Redesigning an antibody against a Sel1 repeat protein

The binder covers a largely helical surface of a Sel1 repeat family protein from Bacteroidales, where tryptophan, tyrosine, leucine and valine lie among glutamates and arginines. It is an antibody Fv, the paired variable domains of a heavy and a light chain.

Target, possibly one domain of the protein: MTTSDKFHTSPAEEEKRHDGTEENACRLSDYYWERIDPENPSADPELAALLFKWTSAAARCHPDEYTYRLGTLYTCGVGCTKDTDKAVDLFVEAYGNGDWRGAQAVAAMLVDFLDSNPDLPAGERDRVEAEIERWALWAEEMRRQDPL

Starting antibody: VH: DVQLQESGPSLVKPSQTLSLTCSVTGDSIDSYAWSWIRKFPGNRLEYMGYVSYDGKTEYNPSLKSRISITRDTSKNQYYLDLNSVTTEDTATYYCANFQLDYWGQGTLVTVSA VL: DIVLTQSPATLSVTPGNSVSLSCRASQSGSLYAHWYQQKSHESPRLLIKATKVLHSGIPSRFSGSGSGTDFTLSINSVETEDFGMYFCQQADGVTLTFGGGTKLEIK

Here is the predicted structure of the unmutated complex.
Amino acid sequence: MTTSDKFHTSPAEEEKRHDGTEENACRLSDYYWERIDPENPSADPELAALLFKWTSAAARCHPDEYTYRLGTLYTCGVGCTKDTDKAVDLFVEAYGNGDWRGAQAVAAMLVDFLDSNPDLPAGERDRVEAEIERWALWAEEMRRQDPL
Amino acid sequence: DVQLQESGPSLVKPSQTLSLTCSVTGDSIDSYAWSWIRKFPGNRLEYMGYVSYDGKTEYNPSLKSRISITRDTSKNQYYLDLNSVTTEDTATYYCANFQLDYWGQGTLVTVSA
Amino acid sequence: DIVLTQSPATLSVTPGNSVSLSCRASQSGSLYAHWYQQKSHESPRLLIKATKVLHSGIPSRFSGSGSGTDFTLSINSVETEDFGMYFCQQADGVTLTFGGGTKLEIK
């Protein structure tokens, strides 16, 4: 099955319906997600804004699948102002919803925190490293239980 | 669901090794990292250490010279050995997974001459 | 080493009232606190993970908050089954440390 099988109508037709239903929000989020350039998401700011709009709507209706995606949009500032604190909150929420990628993302953001703070006192650095290991083990434990 | 059960002696003499077994049912021990925790009289909890998926261990520094956590995947069990015990090691011992959302029922071990 | 100080040591409450339990870390640097309940003759039970995430099967009257060195467990409208010990926990190097506990008892 290809990703193109997700849509039977054009995005313009979906947006023209303008009903804002949760089903449409998820379809539109997926459509724009597949088309954003991950290496240069700012190249098409209108596409980025639509992706953020519909991912935000999708996350309200289907938090178990779209909360992680919304976190990645905040991480990179796609269609929004970059906000790493909000992104971390969303990744923790995604973890709480059963999404192992949320736990993996928290661990990754803590690594980035250590890399950005080379002068962190050794005791504090050790505690953050312990949190990284806990989040990574949580992610791996959840992933091994996922029948994917 | 995963279930854990501690087994071993309830009485150990000072200077001996305390040896406990945690039997895991409902899943393979390769699916989790596994911990030992103890509760002293007076309700103080102490995390003792864990063994990870690949057999790597991490121990509470206060116990590092005396503790060993091992596992036997063929029996679906993991183990606690605590050497050179004293009366201060009297506690209820719990096995649990790393996330601490699955716990055994606990076993009281008394260290007394 | 990190020391977690829980207060009060004992909290007497009439069922139906709301309470907050405090956990204070001696040092900053650990980002999250976790909360456990232990009733008499039972094993500890995970309530809250990562400061604010309610564990599966835990009633919504429980909530967690906090940052830095100060963390709080809140119970809205305490029920009779809520009485028992409550422990906070943080990472401490490669292992974990627990607070001394708060006993929640009927007033």

All structures are computed, and so is every verdict on whether binding rises, falls or holds. Each mutant is made from the best design so far, called the reference, and compared with it. Numbering runs sequentially along each chain and follows no antibody scheme. Residues not labelled heavy-chain or light-chain belong to the target.

1. Problem: What happens with tyrosine in place of heavy-chain Phe98 and asparagine in place of light-chain Tyr32? Solution: The mutant underperforms in silico, and the starting antibody remains the reference. The original phenylalanine, in CDR-H3, rests against Arg134 and Leu137, and the original tyrosine, in CDR-L1, against Trp135. The mutant cannot be placed reliably on the target, so no new contacts are available to explain the result.

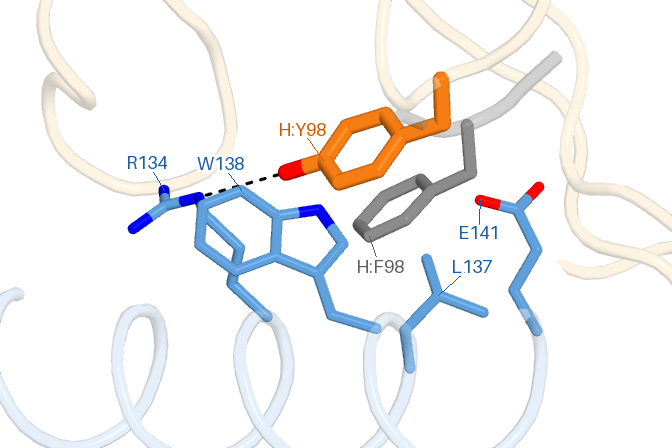
Tyrosine in place of heavy-chain Phe98 near Arg134, Leu137, Trp138 and Glu141, with old side chains gray, new ones orange and target residues blue in all close-ups. Each close-up shows one of several predicted models, with close polar atoms joined by dashes; the discussion ignores those that don't recur across predictions.

2. Problem: How does the antibody fare with proline in place of light-chain Ala91 and tyrosine in place of light-chain Val94? Solution: Predicted affinity is higher, and this mutant becomes the reference. Both old CDR-L3 residues only graze the target. The proline now packs against Glu131 and Arg134, and the tyrosine against Ala130 and Glu133. Light-chain Leu31 also reaches Val88 and Val92, although some other light-chain contacts lapse. The larger side chains probably fill space left open before.

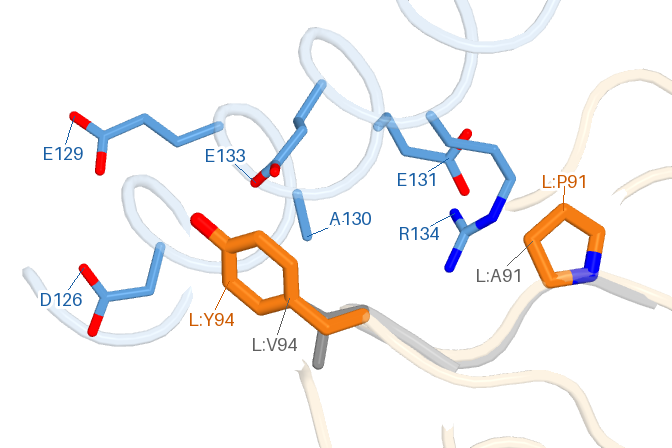
Proline and tyrosine in place of light-chain Ala91 and Val94 near Ala130, Glu131, Glu133 and Arg134, with the old binder laid onto the new pose.

3. Problem: What follows from methionine in place of heavy-chain Ala33 and phenylalanine in place of heavy-chain Tyr53? Solution: The mutant is predicted to bind more tightly, and both replacements carry forward. Where the CDR-H1 alanine hardly reaches Glu141, methionine lies against Leu137 and hydrogen-bonds to Glu141 through the backbone. The CDR-H2 ring keeps Glu140 and Arg144 while trading Leu137 for Glu141. Heavy-chain Asn97 and Gln99 also gain hydrogen bonds to Glu141, so a better fit around this glutamate may explain the gain.

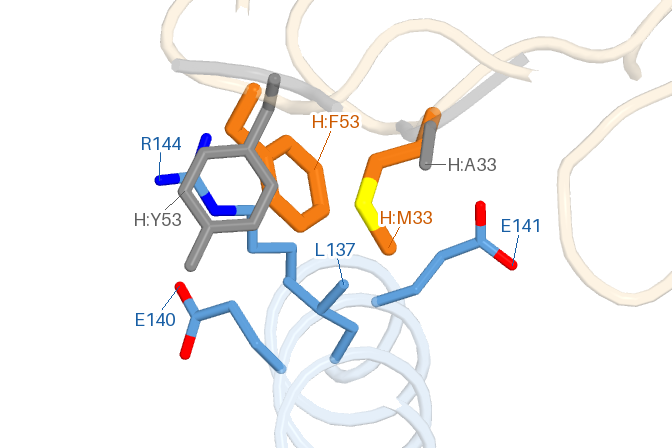
Methionine and phenylalanine in place of heavy-chain Ala33 and Tyr53 near Leu137, Glu140, Glu141 and Arg144.

4. Problem: What is the effect of alanine in place of heavy-chain Tyr50 and isoleucine in place of heavy-chain Phe98? Solution: The pair is predicted to be harmless but no improvement, so the reference stays. Alanine gives up the CDR-H2 tyrosine's contact with Leu137. Isoleucine only brushes Arg134, Trp138 and Glu141, whereas phenylalanine packs against Arg134, Leu137 and Trp138. Neither ring appears essential here.

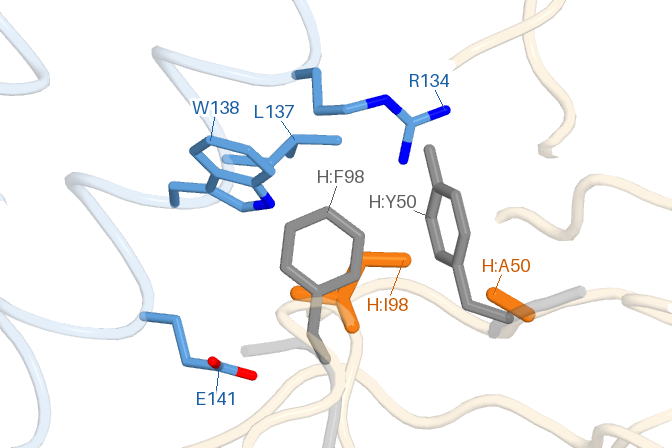
Alanine and isoleucine in place of heavy-chain Tyr50 and Phe98 near Arg134, Leu137, Trp138 and Glu141.

5. Problem: What about arginine in place of heavy-chain Phe53 and histidine in place of light-chain Val53? Solution: Predicted affinity is far lower, and the mutant is set aside. The phenylalanine lies across Glu140, Glu141 and Arg144, and the CDR-L2 valine sits against Gly96 and Asn97. No dependable pose emerges. Arginine might be repelled by Arg144, or histidine might crowd the helix at Gly96, but both are conjecture.

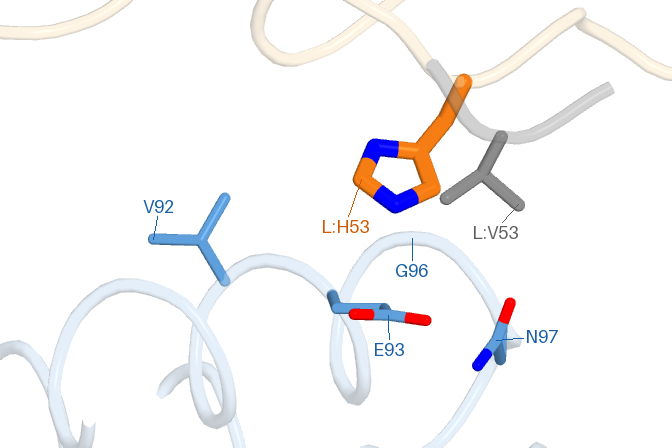
Histidine in place of light-chain Val53 near Val92, Glu93, Gly96 and Asn97.

6. Problem: How does binding respond to threonine in place of both heavy-chain Tyr32 and light-chain Lys49? Solution: The mutant underperforms badly in silico and is dropped. In the reference, the CDR-H1 tyrosine covers Glu141 and Gln145, while the framework lysine touches Gly96 and hydrogen-bonds to its backbone. Threonine may be too short for either role, though the mutant's position is too uncertain to tell.

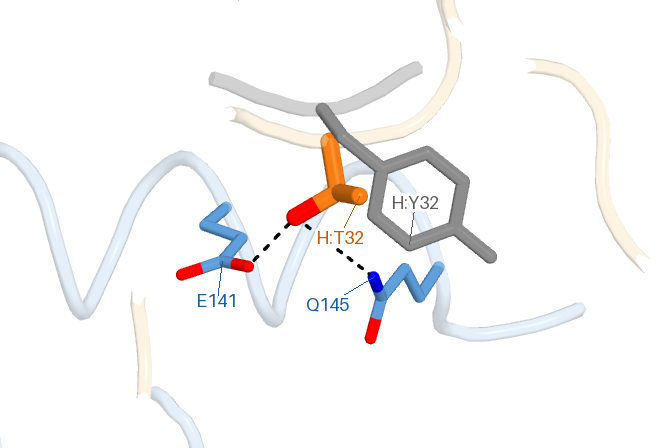
Threonine in place of heavy-chain Tyr32 near Glu141 and Gln145.

7. Problem: What comes of lysine in place of heavy-chain Tyr50 and leucine in place of light-chain Tyr94? Solution: The mutant is predicted to bind much more weakly, and the reference holds. Lysine exchanges packing on Leu137 for a salt bridge with Glu133. Leucine touches Asp126, losing the tyrosine's contacts with Ala130 and Glu133 and its backbone hydrogen bond to Arg134. Heavy-chain hydrogen bonds to Glu141 vanish too. The new salt bridge apparently cannot offset these losses.

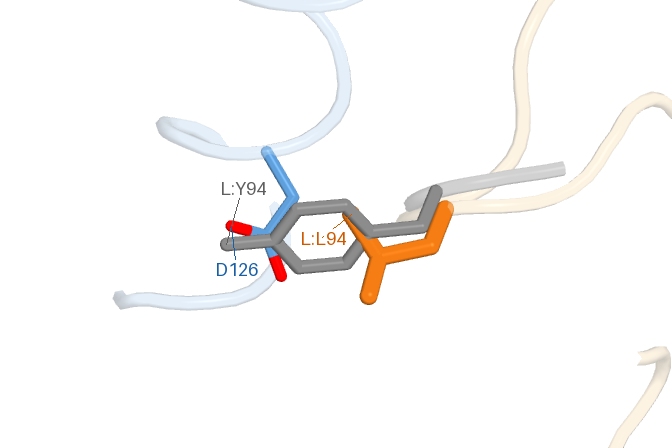
Leucine in place of light-chain Tyr94 near Asp126, with the old binder laid onto the new pose.

8. Problem: What results from lysine in place of heavy-chain Met33 and histidine in place of heavy-chain Phe53? Solution: These replacements are predicted to be very harmful and are not kept. The old nonpolar side chains cover Leu137, Glu140, Glu141 and Arg144 between them, and the mutant has no trustworthy pose. Despite its charges, this patch may favor nonpolar cover, since leucine and the carbon stems of glutamate and arginine offer hydrophobic surface.

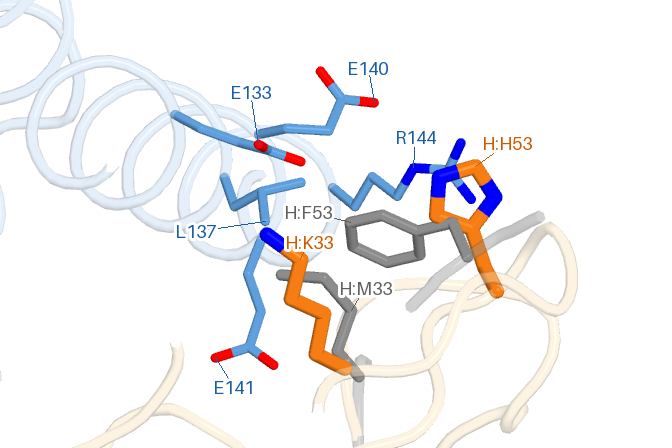
Lysine and histidine in place of heavy-chain Met33 and Phe53 near Leu137, Glu140, Glu141 and Arg144, with the mutant laid onto the earlier pose.

9. Problem: What happens with asparagine in place of heavy-chain Ser31 and glutamate in place of light-chain Pro91? Solution: Predicted affinity is about the same, leaving the reference unchanged. Like serine, the CDR-H1 asparagine only skims Glu141, Arg144 and Gln145. Glutamate keeps the proline's contact with Arg134 and adds Trp138, which light-chain Tyr32 loses. Light-chain Lys52 gains a salt bridge with Asp89. The shifts seem to balance out.

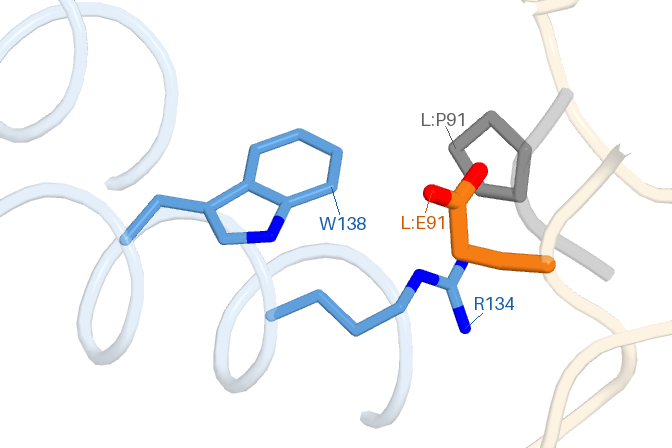
Glutamate in place of light-chain Pro91 near Arg134 and Trp138.

10. Problem: What is the effect of aspartate in place of both heavy-chain Phe53 and heavy-chain Asn97? Solution: The mutant is predicted to bind more weakly and is discarded. Heavy-chain Asp53 forms a salt bridge with Arg144, but lacks the ring's packing and lies near negatively charged Glu140. In CDR-H3, heavy-chain Asp97 puts a like charge beside Glu141, where asparagine makes a hydrogen bond. Repulsion plausibly contributes.

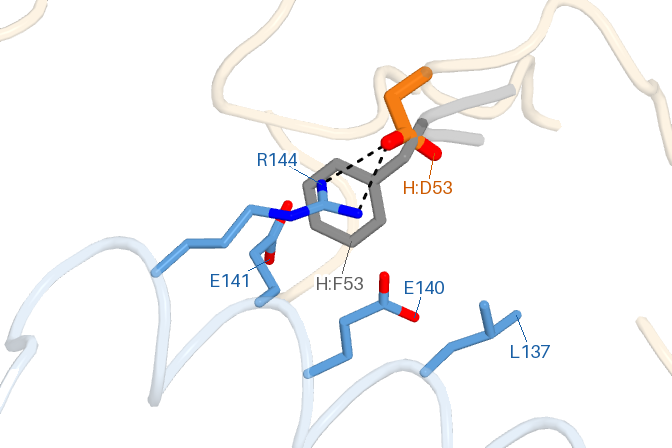
Aspartate in place of heavy-chain Phe53 near Leu137, Glu140, Glu141 and Arg144.

11. Problem: How does the antibody fare with asparagine in place of heavy-chain Phe98 and tyrosine in place of light-chain His34? Solution: It ties with the reference in silico, and neither replacement is adopted. Asparagine swaps the ring's packing for a hydrogen bond to Trp138. The CDR-L1 tyrosine packs against Trp138, whereas histidine merely grazes Tyr95. These gains may compensate for lost contacts, including that of light-chain Tyr32 with Trp138.

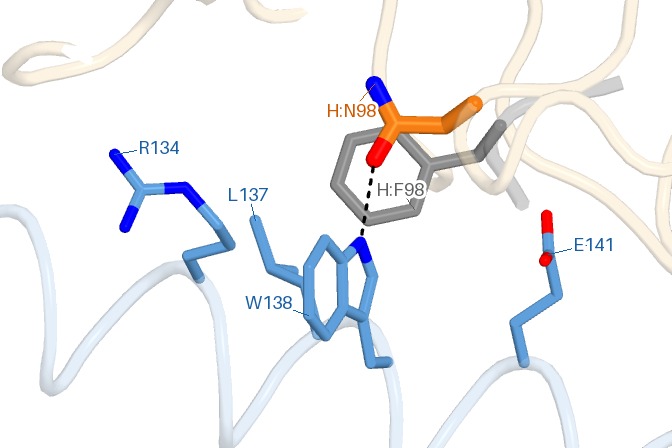
Asparagine in place of heavy-chain Phe98 near Arg134, Leu137, Trp138 and Glu141.

12. Problem: What follows from phenylalanine in place of heavy-chain Met33 and valine in place of light-chain Leu96? Solution: Predicted affinity is much lower, so the reference stands. Phenylalanine keeps the methionine's contacts with Leu137 and Glu141, but heavy-chain Phe53, Asn97 and Gln99 each lose an interaction with Glu141. In CDR-L3, the shorter valine scarcely reaches Arg134, against which leucine packs. The rigid ring may disturb its neighbors, or the lost leucine contact may matter.

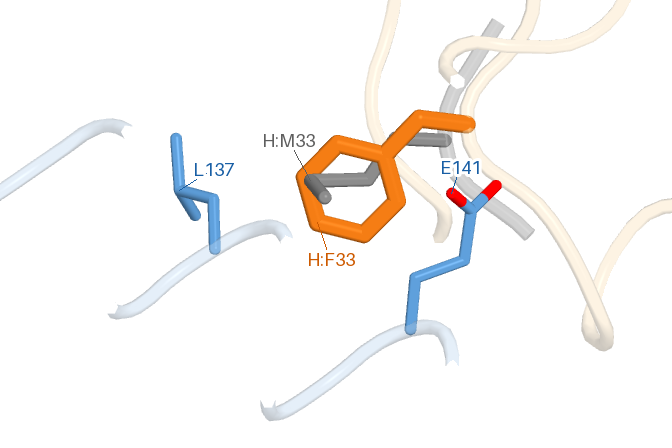
Phenylalanine in place of heavy-chain Met33 near Leu137 and Glu141.

13. Problem: What about histidine in place of light-chain Ala50 and phenylalanine in place of light-chain Tyr94? Solution: The mutant underperforms in silico and is not retained. The CDR-L2 histidine adds Tyr95, Trp135 and Trp138 to the alanine's contact with Val92. Phenylalanine still covers Ala130 and Glu133, but the backbone hydrogen bond to Arg134 goes. Light-chain Tyr32 loses Trp138, and heavy-chain hydrogen bonds to Glu141 break. The extra bulk may cost better interactions elsewhere.

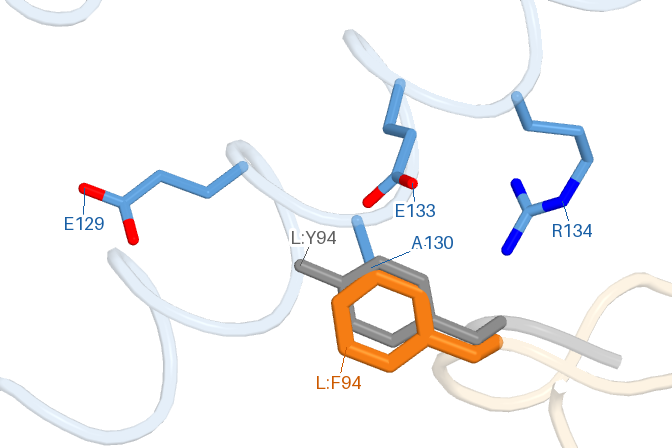
Phenylalanine in place of light-chain Tyr94 near Ala130, Glu133 and Arg134.

14. Problem: How does binding respond to phenylalanine in place of light-chain Tyr32 and glutamine in place of light-chain His55? Solution: The pair is predicted to be helpful and enters the reference. The ring keeps Trp135 and Trp138 and now also meets Val92 and Tyr95. Glutamine, in CDR-L2, just brushes Gly96, whereas histidine has no lasting contact. Heavy-chain Gln99 gains Met142. Removing the hydroxyl may suit this hydrophobic cluster, though neither replacement is tested alone.

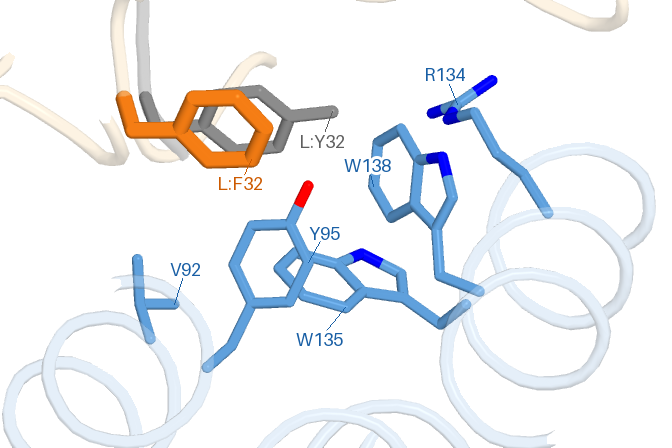
Phenylalanine in place of light-chain Tyr32 near Val92, Tyr95, Trp135 and Trp138.

15. Problem: What comes of histidine in place of heavy-chain Tyr32 and lysine in place of heavy-chain Asn97? Solution: Weaker binding is predicted, and the reference is kept. Histidine packs on and hydrogen-bonds to Gln145 but loses the tyrosine's contact with Glu141. Despite its opposite charge, lysine barely reaches Glu141, and the asparagine's hydrogen bond is gone. A precise fit there seems to matter more than charge.

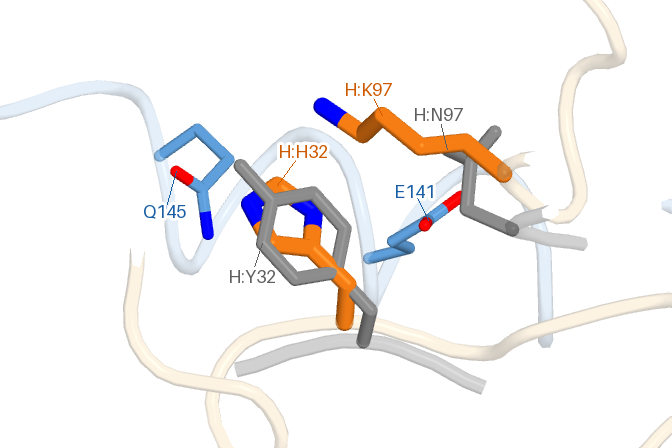
Histidine and lysine in place of heavy-chain Tyr32 and Asn97 near Glu141 and Gln145.

16. Problem: What results from methionine in place of both heavy-chain Phe98 and light-chain Phe32? Solution: The mutant outperforms the reference in silico and replaces it. Each methionine keeps its predecessor's partners: Leu137 and Trp138 for the heavy chain, and Val92, Tyr95, Trp135 and Trp138 for the light. Heavy-chain Gln99 loses its backbone hydrogen bond to Glu141 but gains bonds to Tyr95 and the backbone of Trp138, while heavy-chain Asp101 comes unfavorably near Glu141. Flexible side chains may fit the aromatic cluster better, although the contacts do not settle this.

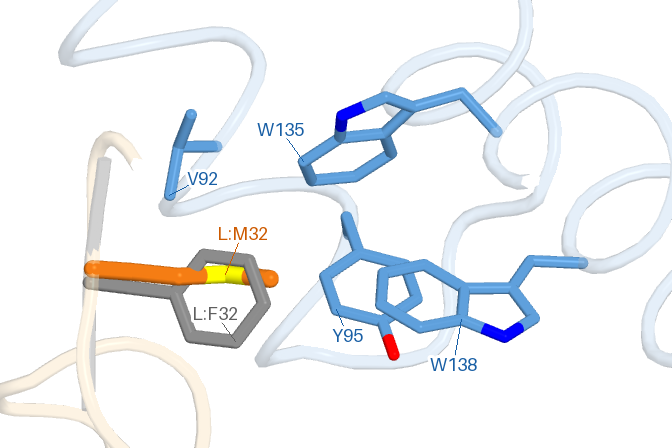
Methionine in place of light-chain Phe32 near Val92, Tyr95, Trp135 and Trp138.

This last mutant is the best overall, with a confidently modelled interface and far higher predicted affinity than the starting antibody. It carries new residues at heavy-chain Met33, Phe53 and Met98 and light-chain Met32, Gln55, Pro91 and Tyr94.

Final antibody: VH: DVQLQESGPSLVKPSQTLSLTCSVTGDSIDSYMWSWIRKFPGNRLEYMGYVSFDGKTEYNPSLKSRISITRDTSKNQYYLDLNSVTTEDTATYYCANMQLDYWGQGTLVTVSA VL: DIVLTQSPATLSVTPGNSVSLSCRASQSGSLMAHWYQQKSHESPRLLIKATKVLQSGIPSRFSGSGSGTDFTLSINSVETEDFGMYFCQQPDGYTLTFGGGTKLEIK

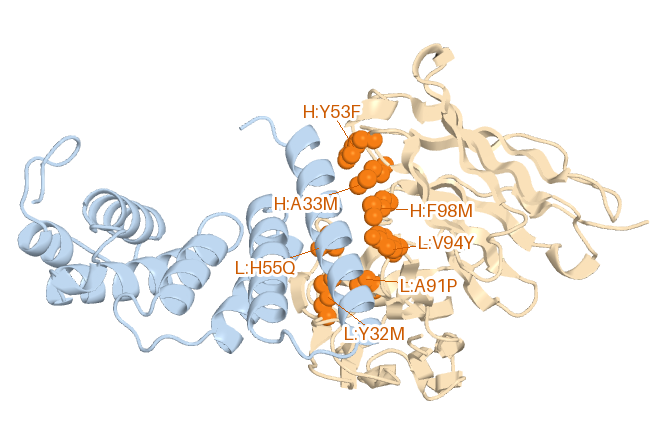
The final complex, with the target pale blue, the binder pale orange and side chains that differ from the start as orange spheres.

What does this target want? Because the replacements come in pairs, preferences at single positions are inferences. The predictions favor nonpolar cover for Val92, Tyr95, Trp135 and Trp138, from methionine or phenylalanine at light-chain 32. Around Leu137, Glu140, Glu141 and Arg144 they favor methionine at heavy-chain 33 and phenylalanine at heavy-chain 53. Glu141 also appears to want neutral hydrogen-bonding partners, heavy-chain Asn97 and Gln99, with heavy-chain Tyr32 alongside. Light-chain Tyr94 suits Ala130 and Glu133, and light-chain Leu96 may be worth keeping near Arg134. Heavy-chain 98 is more tolerant, with methionine in the best design.

The predictions discourage charged side chains at heavy-chain 33, 53 and 97, a rigid ring at heavy-chain 33, and extra bulk at light-chain 50 and 53. They also argue against shortening heavy-chain Tyr32 or light-chain Lys49, and against giving up packing or the hydrogen bonds around Glu141 to gain a salt bridge.